The target is a thioesterase family protein from Erysipelotrichaceae, a family of bacteria. Enzymes of this broad class split thioester bonds.

Target sequence: MELYSVIYRTVEAENLAMVMKSGDLPVLATPQMIAWMEEASCKIAQTKEGYNTVGISMNVSHDAPSPLHARIRIVSHLLEVQGKIYTFEVSAYCGDTCIGKGVHKRAAVNRERFMAKLN

The starting binder is an antibody Fv, a VH paired with a VL, each numbered sequentially along its own chain.

Starting design: VH: QVKLVQSGAEVKKPGASVKVSCKASGYTFNFYYLAWVRQAPGQGLEWIGEILPSKGKTNYAQKFQGRATMTADTSTSTVYMELSSLRSEDTAVYYCAREEIYMDLLDVWGQGTTVTVSS VL: DIQMTQSPSSLSASVGDRVTITCQASQDISNWLNWYQQKPGKAPKLLIYYASTLQSGVPSRFSGSGSGTDYTFTISSLQPEDIATYYCQQDYSIYLTFGGGTKVEIK

In silico complex, binder last:
Amino acid sequence: MELYSVIYRTVEAENLAMVMKSGDLPVLATPQMIAWMEEASCKIAQTKEGYNTVGISMNVSHDAPSPLHARIRIVSHLLEVQGKIYTFEVSAYCGDTCIGKGVHKRAAVNRERFMAKLN
Amino acid sequence: QVKLVQSGAEVKKPGASVKVSCKASGYTFNFYYLAWVRQAPGQGLEWIGEILPSKGKTNYAQKFQGRATMTADTSTSTVYMELSSLRSEDTAVYYCAREEIYMDLLDVWGQGTTVTVSS
Amino acid sequence: DIQMTQSPSSLSASVGDRVTITCQASQDISNWLNWYQQKPGKAPKLLIYYASTLQSGVPSRFSGSGSGTDYTFTISSLQPEDIATYYCQQDYSIYLTFGGGTKVEIK
Repeated sequence: MELYSVIYRTVEAENLAMVMKSGDLPVLATPQMIAWMEEASCKIAQTKEGYNTVGISMNVSHDAPSPLHARIRIVSHLLEVQGKIYTFEVSAYCGDTCIGKGVHKRAAVNRERFMAKLN
Repeated sequence: QVKLVQSGAEVKKPGASVKVSCKASGYTFNFYYLAWVRQAPGQGLEWIGEILPSKGKTNYAQKFQGRATMTADTSTSTVYMELSSLRSEDTAVYYCAREEIYMDLLDVWGQGTTVTVSS
Repeated sequence: DIQMTQSPSSLSASVGDRVTITCQASQDISNWLNWYQQKPGKAPKLLIYYASTLQSGVPSRFSGSGSGTDYTFTISSLQPEDIATYYCQQDYSIYLTFGGGTKVEIK
């Protein structure tokens, strides 16, 4: 089982807080950093045929701003699998600076049964 | 606090039907499958089937197909299980149990309803 | 239907003994196997899911192991409050089935 996932993203206009309406400034949106952390985490979780993982919690800090065109490295580290619950340590970097970090949890769910609950 | 409260004991003659209720509280009733499991005196656990209350979607064990009917009343947060054409071997304690939202584990059980079928 | 064969059907052991119960599935169930405890007069209680993961609040003396078709439940040091019947149950299929149960008594 892979324990780490790394993805690289560049801050583009669509990723800015002002464009995403999560703030008024042209800096990397917090929700966008979080979405990339979730994406990296999804790459680690292996599931049975007919199953998917769904995010059930995300507890992170956004510790430094990043401007347009900043190059971001996102790291997800699988810390624990407890049954169908996956716990990840997630972090993001601009150069050597950690711009955000935290803990993310995902649950493996039966796709058909879970979607039936929503209709 | 999540709670399942079942209807009281029933005594029936062979060939009759019985309808057991299970009233749920403390959670969003529509989002959870609710299962029925029975236990004959001195015997093990036997899964009867399940219902998704919001849709009335049911799955029954092969043994109970055609005899068990599960329904739900979302306005009262109550599930019903009706077993028809009763025989003495249907004498059992009937439990309802909630399936956990993500993993579908039987995490909360009702107190049980004793059904006695005798001549 | 996936048939679950549980053994032994009953056992008697002393306080402090290691107790082992086995459960065999009629096909590979890929660790989709749960263990329940049922004390006399009570509803069953989930102890272990996905073969080896303890439910919250369950004492560490309880453990599960196995894979494929063969699964094992262990009480490392039997306590008086562990008198109960124990059941395995598969949830690999949406059609759930239970093992026959193992009644554990203190001698």

The site on the target combines a greasy patch with a strongly basic rim. V54, I56, A107 and V109 on strands, with F114 on a helix, form the patch. Around it lie R113 and K117 on helices and K48 and K84 in loops, while Q82, G83 and I85 line one edge. In the starting design, VH covered the patch and the helical side, with Y102 on the greasy residues and E50, E99 and D104 paired with R113. VL covered the loops, where D91 formed a salt bridge with K84 and W32 lay against K48, Y51 and K84.

Every structure and every binding outcome described here was computed, not measured, and any of them may be mistaken.

### VH F31D

This variant replaced F31, in CDR-H1, with aspartate. The modelled interaction got weaker, and the working design stayed as it was. F31 had made only marginal contact with the target's K117, and the variant's placement was too uncertain for new contacts to be read. Charge alone might have favored an acid near a lysine, so the contacts do not explain the loss.

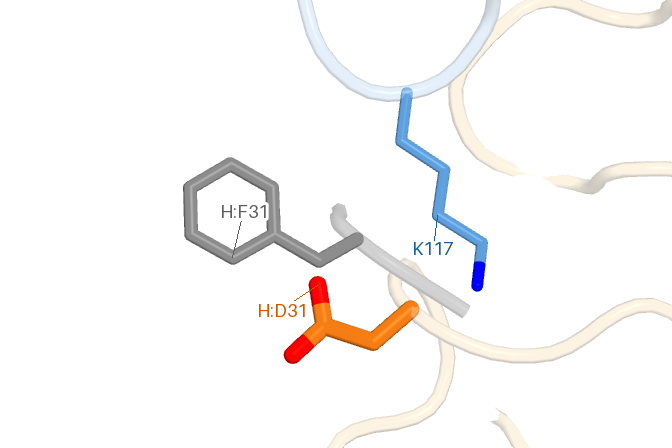
Close-up of VH F31D, with the old side chain in gray, the new one in orange and the target's K117 in blue. The close-ups each come from a single predicted structure, whose polar contacts are dashed; the discussion ignores those that don't recur across predictions.

### VH E100D

Here E100, in CDR-H3, became aspartate, an acid one carbon shorter. The modelled interaction was essentially unchanged, and the replacement was not carried forward. Both side chains only grazed the target's K117. With the charge kept and so little contact at stake, a neutral result is plausible.

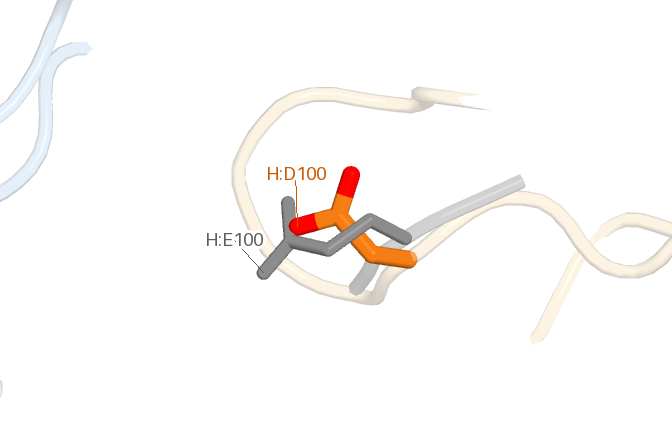
Close-up of VH E100D, where no target residue is close enough to be drawn.

### VH E50Y with VH M103L

Two replacements came together: E50 in CDR-H2 became tyrosine, and M103 in CDR-H3 became leucine. The modelled interaction got far stronger, and both entered the working design. E50 had held the target's R113 through a salt bridge; Y50 hydrogen-bonded to R113 and packed against it. L103 kept the backbone hydrogen bond to K84 and the contact with I85, but lost M103's packing on K84. Nearby, the side chain of VH Y33 gained a hydrogen bond to the backbone of R113. Tyrosine can offer arginine both an aromatic surface and a polar group, which may have helped, but the pair cannot be separated.

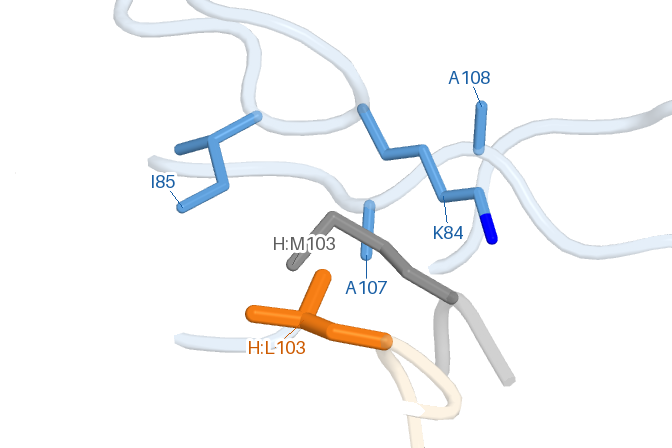
Close-up of VH M103L with the target's K84, I85, A107 and A108.

### VH Y33Q

Y33, in CDR-H1, was replaced by glutamine. The modelled interaction got far weaker, so tyrosine stayed. Y33 had packed on the target's R113 and K117 and hydrogen-bonded to the backbone of R113, whereas the variant gave no dependable placement. Glutamine is polar but has no aromatic ring, and losing that broad surface is a likely reason.

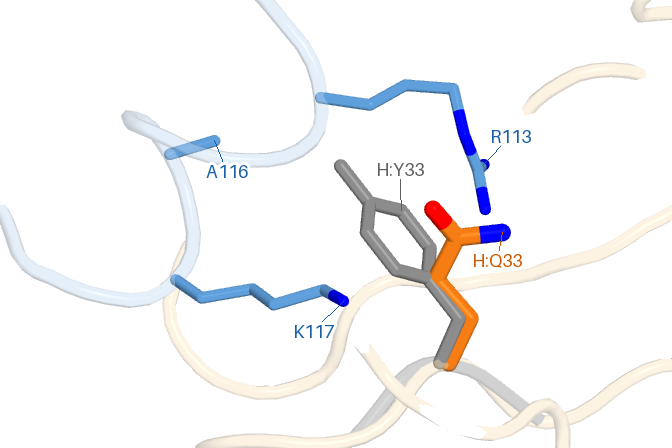
Close-up of VH Y33Q, the variant laid onto the earlier design's pose, with the target's R113, A116 and K117.

### VH K55Q with VH Y102F

This variant exchanged K55 in CDR-H2 for glutamine and Y102 in CDR-H3 for phenylalanine. The modelled interaction got far weaker, and neither replacement was kept. K55 had rested on the target's N119, and Y102 on V54, I56 and F114. No reliable arrangement emerged for the variant, so the damage cannot be assigned to either change.

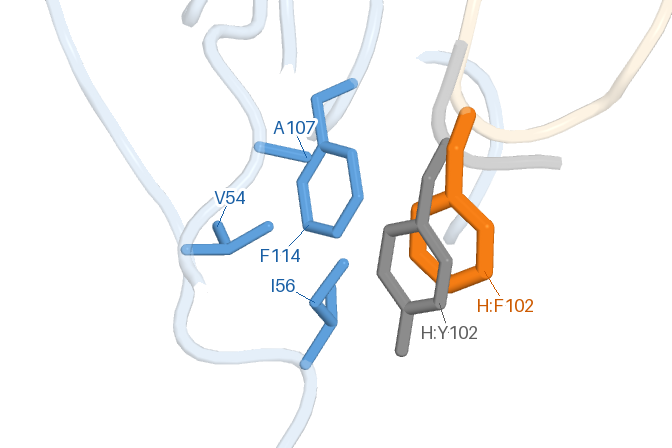
Close-up of VH Y102F with the target's V54, I56, A107 and F114.

### VH Y102F with VL Y50R

Y102F returned, now beside an arginine in place of Y50 in CDR-L2. Again the modelled interaction got far weaker, and the working design was left alone. F102 kept all of Y102's contacts with V54, I56 and F114. VL R50 held on to Q82 and I85 but lost G83 and K84, and the salt bridge from VL D91 to K84 disappeared. A positive charge brought near the target's lysine probably did not help, though the share owed to Y102F is unknown.

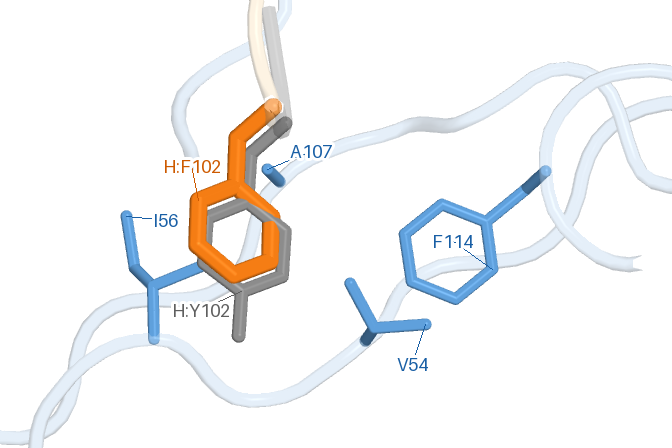
Close-up of VH Y102F, from the variant that also carries VL Y50R, with the target's V54, I56, A107 and F114.

### VH N30T

N30, in CDR-H1, became threonine. The modelled interaction stayed about the same, and asparagine was retained. N30 had only brushed the target's K117, and T30 made no lasting contact. A salt bridge from VH D104 to K84 appeared without any visible benefit. One small polar residue replaced another at the margin, so little change is unsurprising.

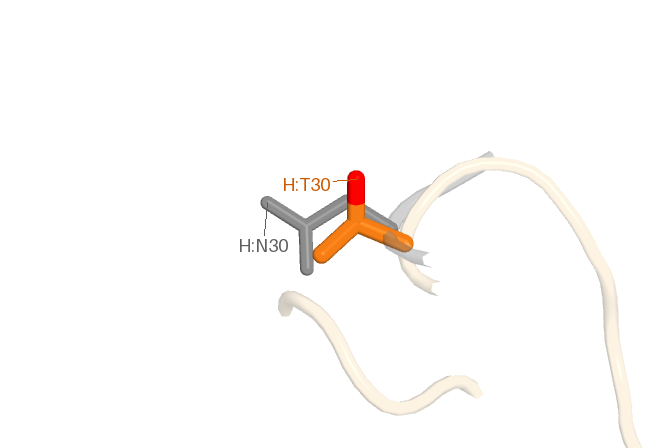
Close-up of VH N30T, where no target residue is close enough to be drawn.

### VH Y50I

The tyrosine introduced earlier at position 50 was replaced by isoleucine. The modelled interaction got far weaker, and Y50 remained. Its hydrogen bond to the target's R113 and its packing there were lost, leaving I50 with marginal contact. The whole binder also shifted: Y33 now hydrogen-bonded to the backbone of K117 instead of R113, and L52 lost A116. Isoleucine is greasy but neither aromatic nor polar, which probably suits an arginine poorly.

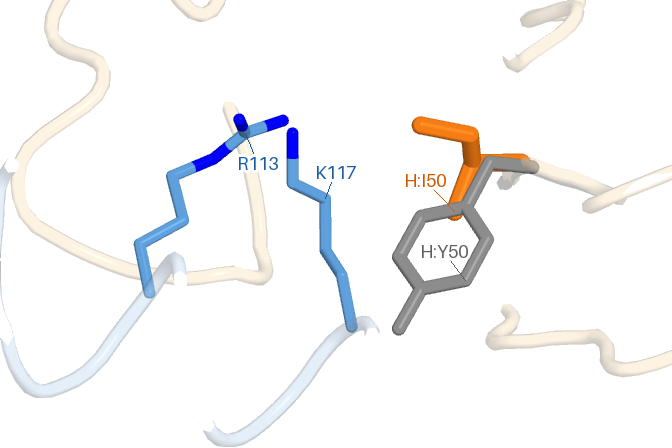
Close-up of VH Y50I, the old binder laid onto the new pose, with the target's R113 and K117.

### VL Y50E

At position 50 of VL, in CDR-L2, glutamate replaced tyrosine. The modelled interaction got stronger, and E50 joined the working design. It kept Y50's packing on the target's Q82, G83, K84 and I85, and added a backbone hydrogen bond to Q82 and a side-chain hydrogen bond to the backbone of K84. A hydrogen bond from VL S52 to Q82 was lost. A negative charge beside a lysine is a reasonable explanation, although no salt bridge was predicted between them.

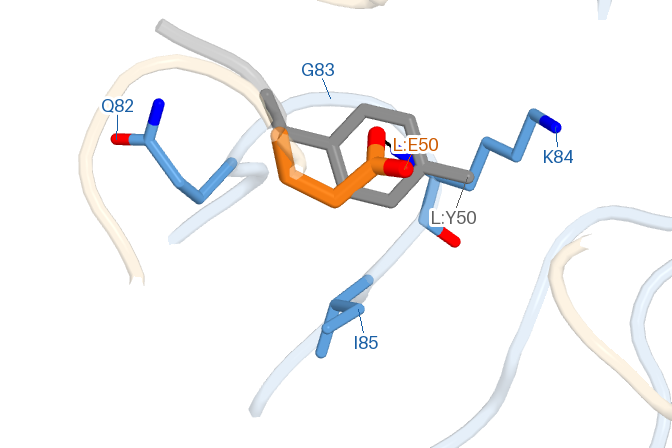
Close-up of VL Y50E with the target's Q82, G83, K84 and I85.

### VH F31Y with VL D91Y

Tyrosine replaced both F31 in CDR-H1 and D91 in CDR-L3. The modelled interaction got weaker, and the working design kept its original residues. Y31 touched the target's K117 as lightly as F31 had. Y91 packed on K84 but could not keep D91's salt bridge. VH D104 formed a new one with K84, and VH K57 another with E112, yet neither made up the difference. Losing the acid may be the cause, though this pair alone cannot show it.

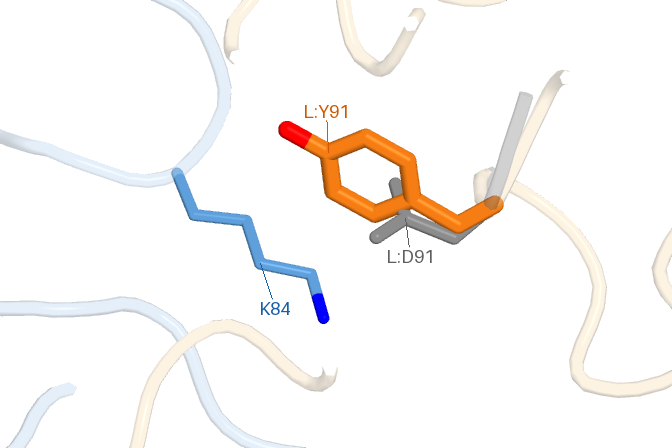
Close-up of VL D91Y, from the variant that also carries VH F31Y, with the target's K84.

### VH Y102R with VH D104G

Two CDR-H3 positions changed: Y102 to arginine and D104 to glycine. The modelled interaction got far weaker, and both were dropped. R102 kept only I56 of the target's V54, I56 and F114, while G104 gave up salt bridges with R113 and K117. Placing a positive charge and removing a negative one, both at a basic site, is a likely reason, with the two effects inseparable.

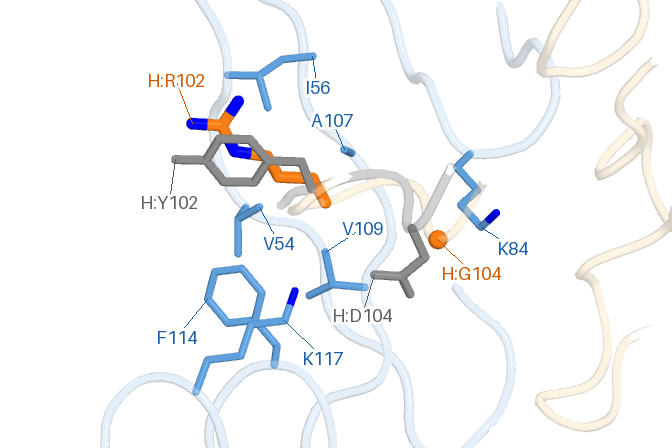
Close-up of VH Y102R and D104G with the target's V54, I56, K84, A107, V109, F114 and K117.

### VH Y33W with VL I94L

Tryptophan replaced Y33 in CDR-H1, and leucine replaced I94 in CDR-L3. The modelled interaction got stronger, and both were carried forward. W33 kept the packing on the target's R113 and K117 and the hydrogen bond to the backbone of R113. I94 had only skimmed Y51, N110 and R113, whereas L94 packed on R113. Tryptophan's larger aromatic surface may have contributed, but the gain belongs to the pair.

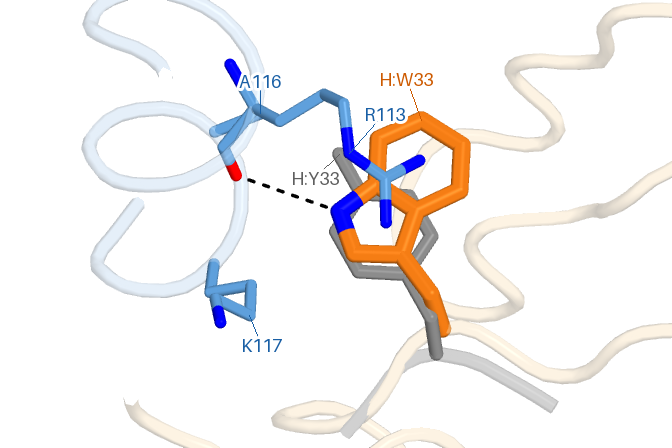
Close-up of VH Y33W with the target's R113, A116 and K117.

### VL D91Y

D91Y was now tried by itself. The modelled interaction got far weaker, so aspartate stayed. Y91 packed on the target's K84 but lost the salt bridge, and a new one from VH D104 to K84 did not compensate. With no other replacement present, the harm traces to this position, probably because a lysine is better met by an acid.

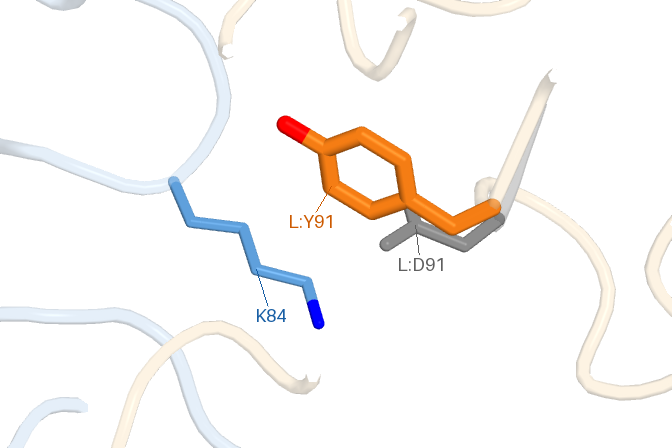
Close-up of VL D91Y with the target's K84.

### VH Y102G with VL S30Q

Glycine replaced Y102 in CDR-H3, and glutamine replaced S30 in CDR-L1. The modelled interaction got weaker, and neither was adopted. Y102's packing on V54, I56 and F114 vanished, leaving G102 a faint touch on V109. Residue 30 of VL merely grazed G83 before and after. Glycine has no side chain to cover the greasy patch, which probably accounts for much of the loss.

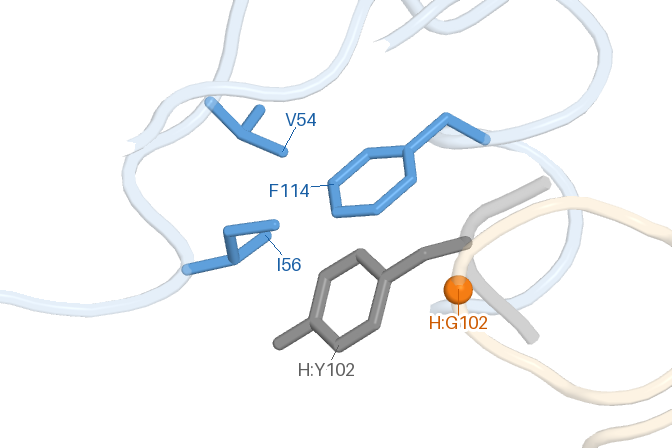
Close-up of VH Y102G with the target's V54, I56 and F114.

### VH L52Y with VH D104M

L52 in CDR-H2 became tyrosine, and D104 in CDR-H3 became methionine. The modelled interaction got far weaker, and the working design was unchanged. L52 had packed on the target's A116 and K117, and D104 had formed a salt bridge with R113. The variant's placement was not trustworthy. Methionine carries no charge to pair with arginine, a probable contributor, but L52Y may share the blame.

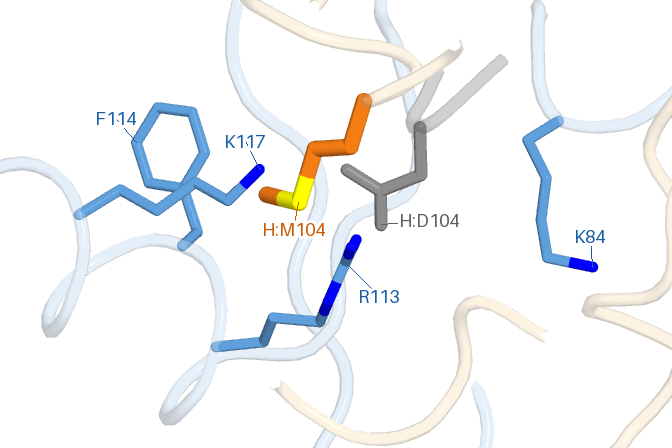
Close-up of VH D104M with the target's K84, R113, F114 and K117.

### VH E100L with VL S30N

Leucine replaced E100 in CDR-H3, and asparagine replaced S30 in CDR-L1. The modelled interaction got far weaker, and both originals stayed. E100 had barely met the target's K117, and S30 barely met G83. With such slight contacts beforehand and no dependable pose afterwards, the size of the loss remains unexplained.

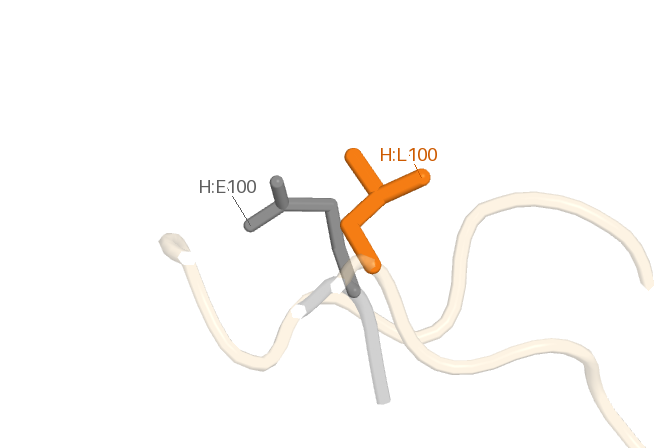
Close-up of VH E100L, where no target residue is close enough to be drawn.

### The final design

The best design carried Y33W, E50Y and M103L in VH, and Y50E and I94L in VL. Its modelled interaction was far stronger than that of the starting design.

Final design: VH: QVKLVQSGAEVKKPGASVKVSCKASGYTFNFYWLAWVRQAPGQGLEWIGYILPSKGKTNYAQKFQGRATMTADTSTSTVYMELSSLRSEDTAVYYCAREEIYLDLLDVWGQGTTVTVSS VL: DIQMTQSPSSLSASVGDRVTITCQASQDISNWLNWYQQKPGKAPKLLIYEASTLQSGVPSRFSGSGSGTDYTFTISSLQPEDIATYYCQQDYSLYLTFGGGTKVEIK

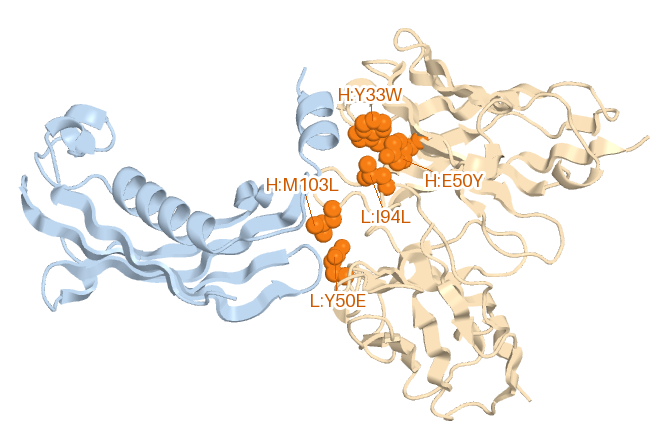
The whole final complex, target in pale blue and binder in pale orange, with the side chains that differ from the start as orange spheres.

### What this target wants from a binder

The predictions favor aromatic side chains against the target's R113 and acids near its lysines. At VH 33, tyrosine served well and glutamine did not; tryptophan came with a gain shared with VL I94L. At VH 50, tyrosine clearly beat isoleucine, while its advantage over glutamate was seen only alongside M103L. In VL, glutamate at 50 improved on tyrosine, and aspartate at 91 should be kept for K84.

VH Y102 covers the greasy patch of V54, I56 and F114. Phenylalanine, arginine and glycine there all accompanied weaker predictions, but always with a second replacement. The same doubt applies to D104, which pairs with R113 and fared badly as glycine or methionine, and to L52 against A116 and K117.

What to avoid, on this evidence, is giving up the acid at VL 91 or the aromatic residues at VH 33 and 50. Adding positive charge near K84 or in the greasy patch also looks unwise, though less certainly. Positions at the margin are not all free to vary: N30T and E100D in VH changed little, yet F31D weakened the prediction.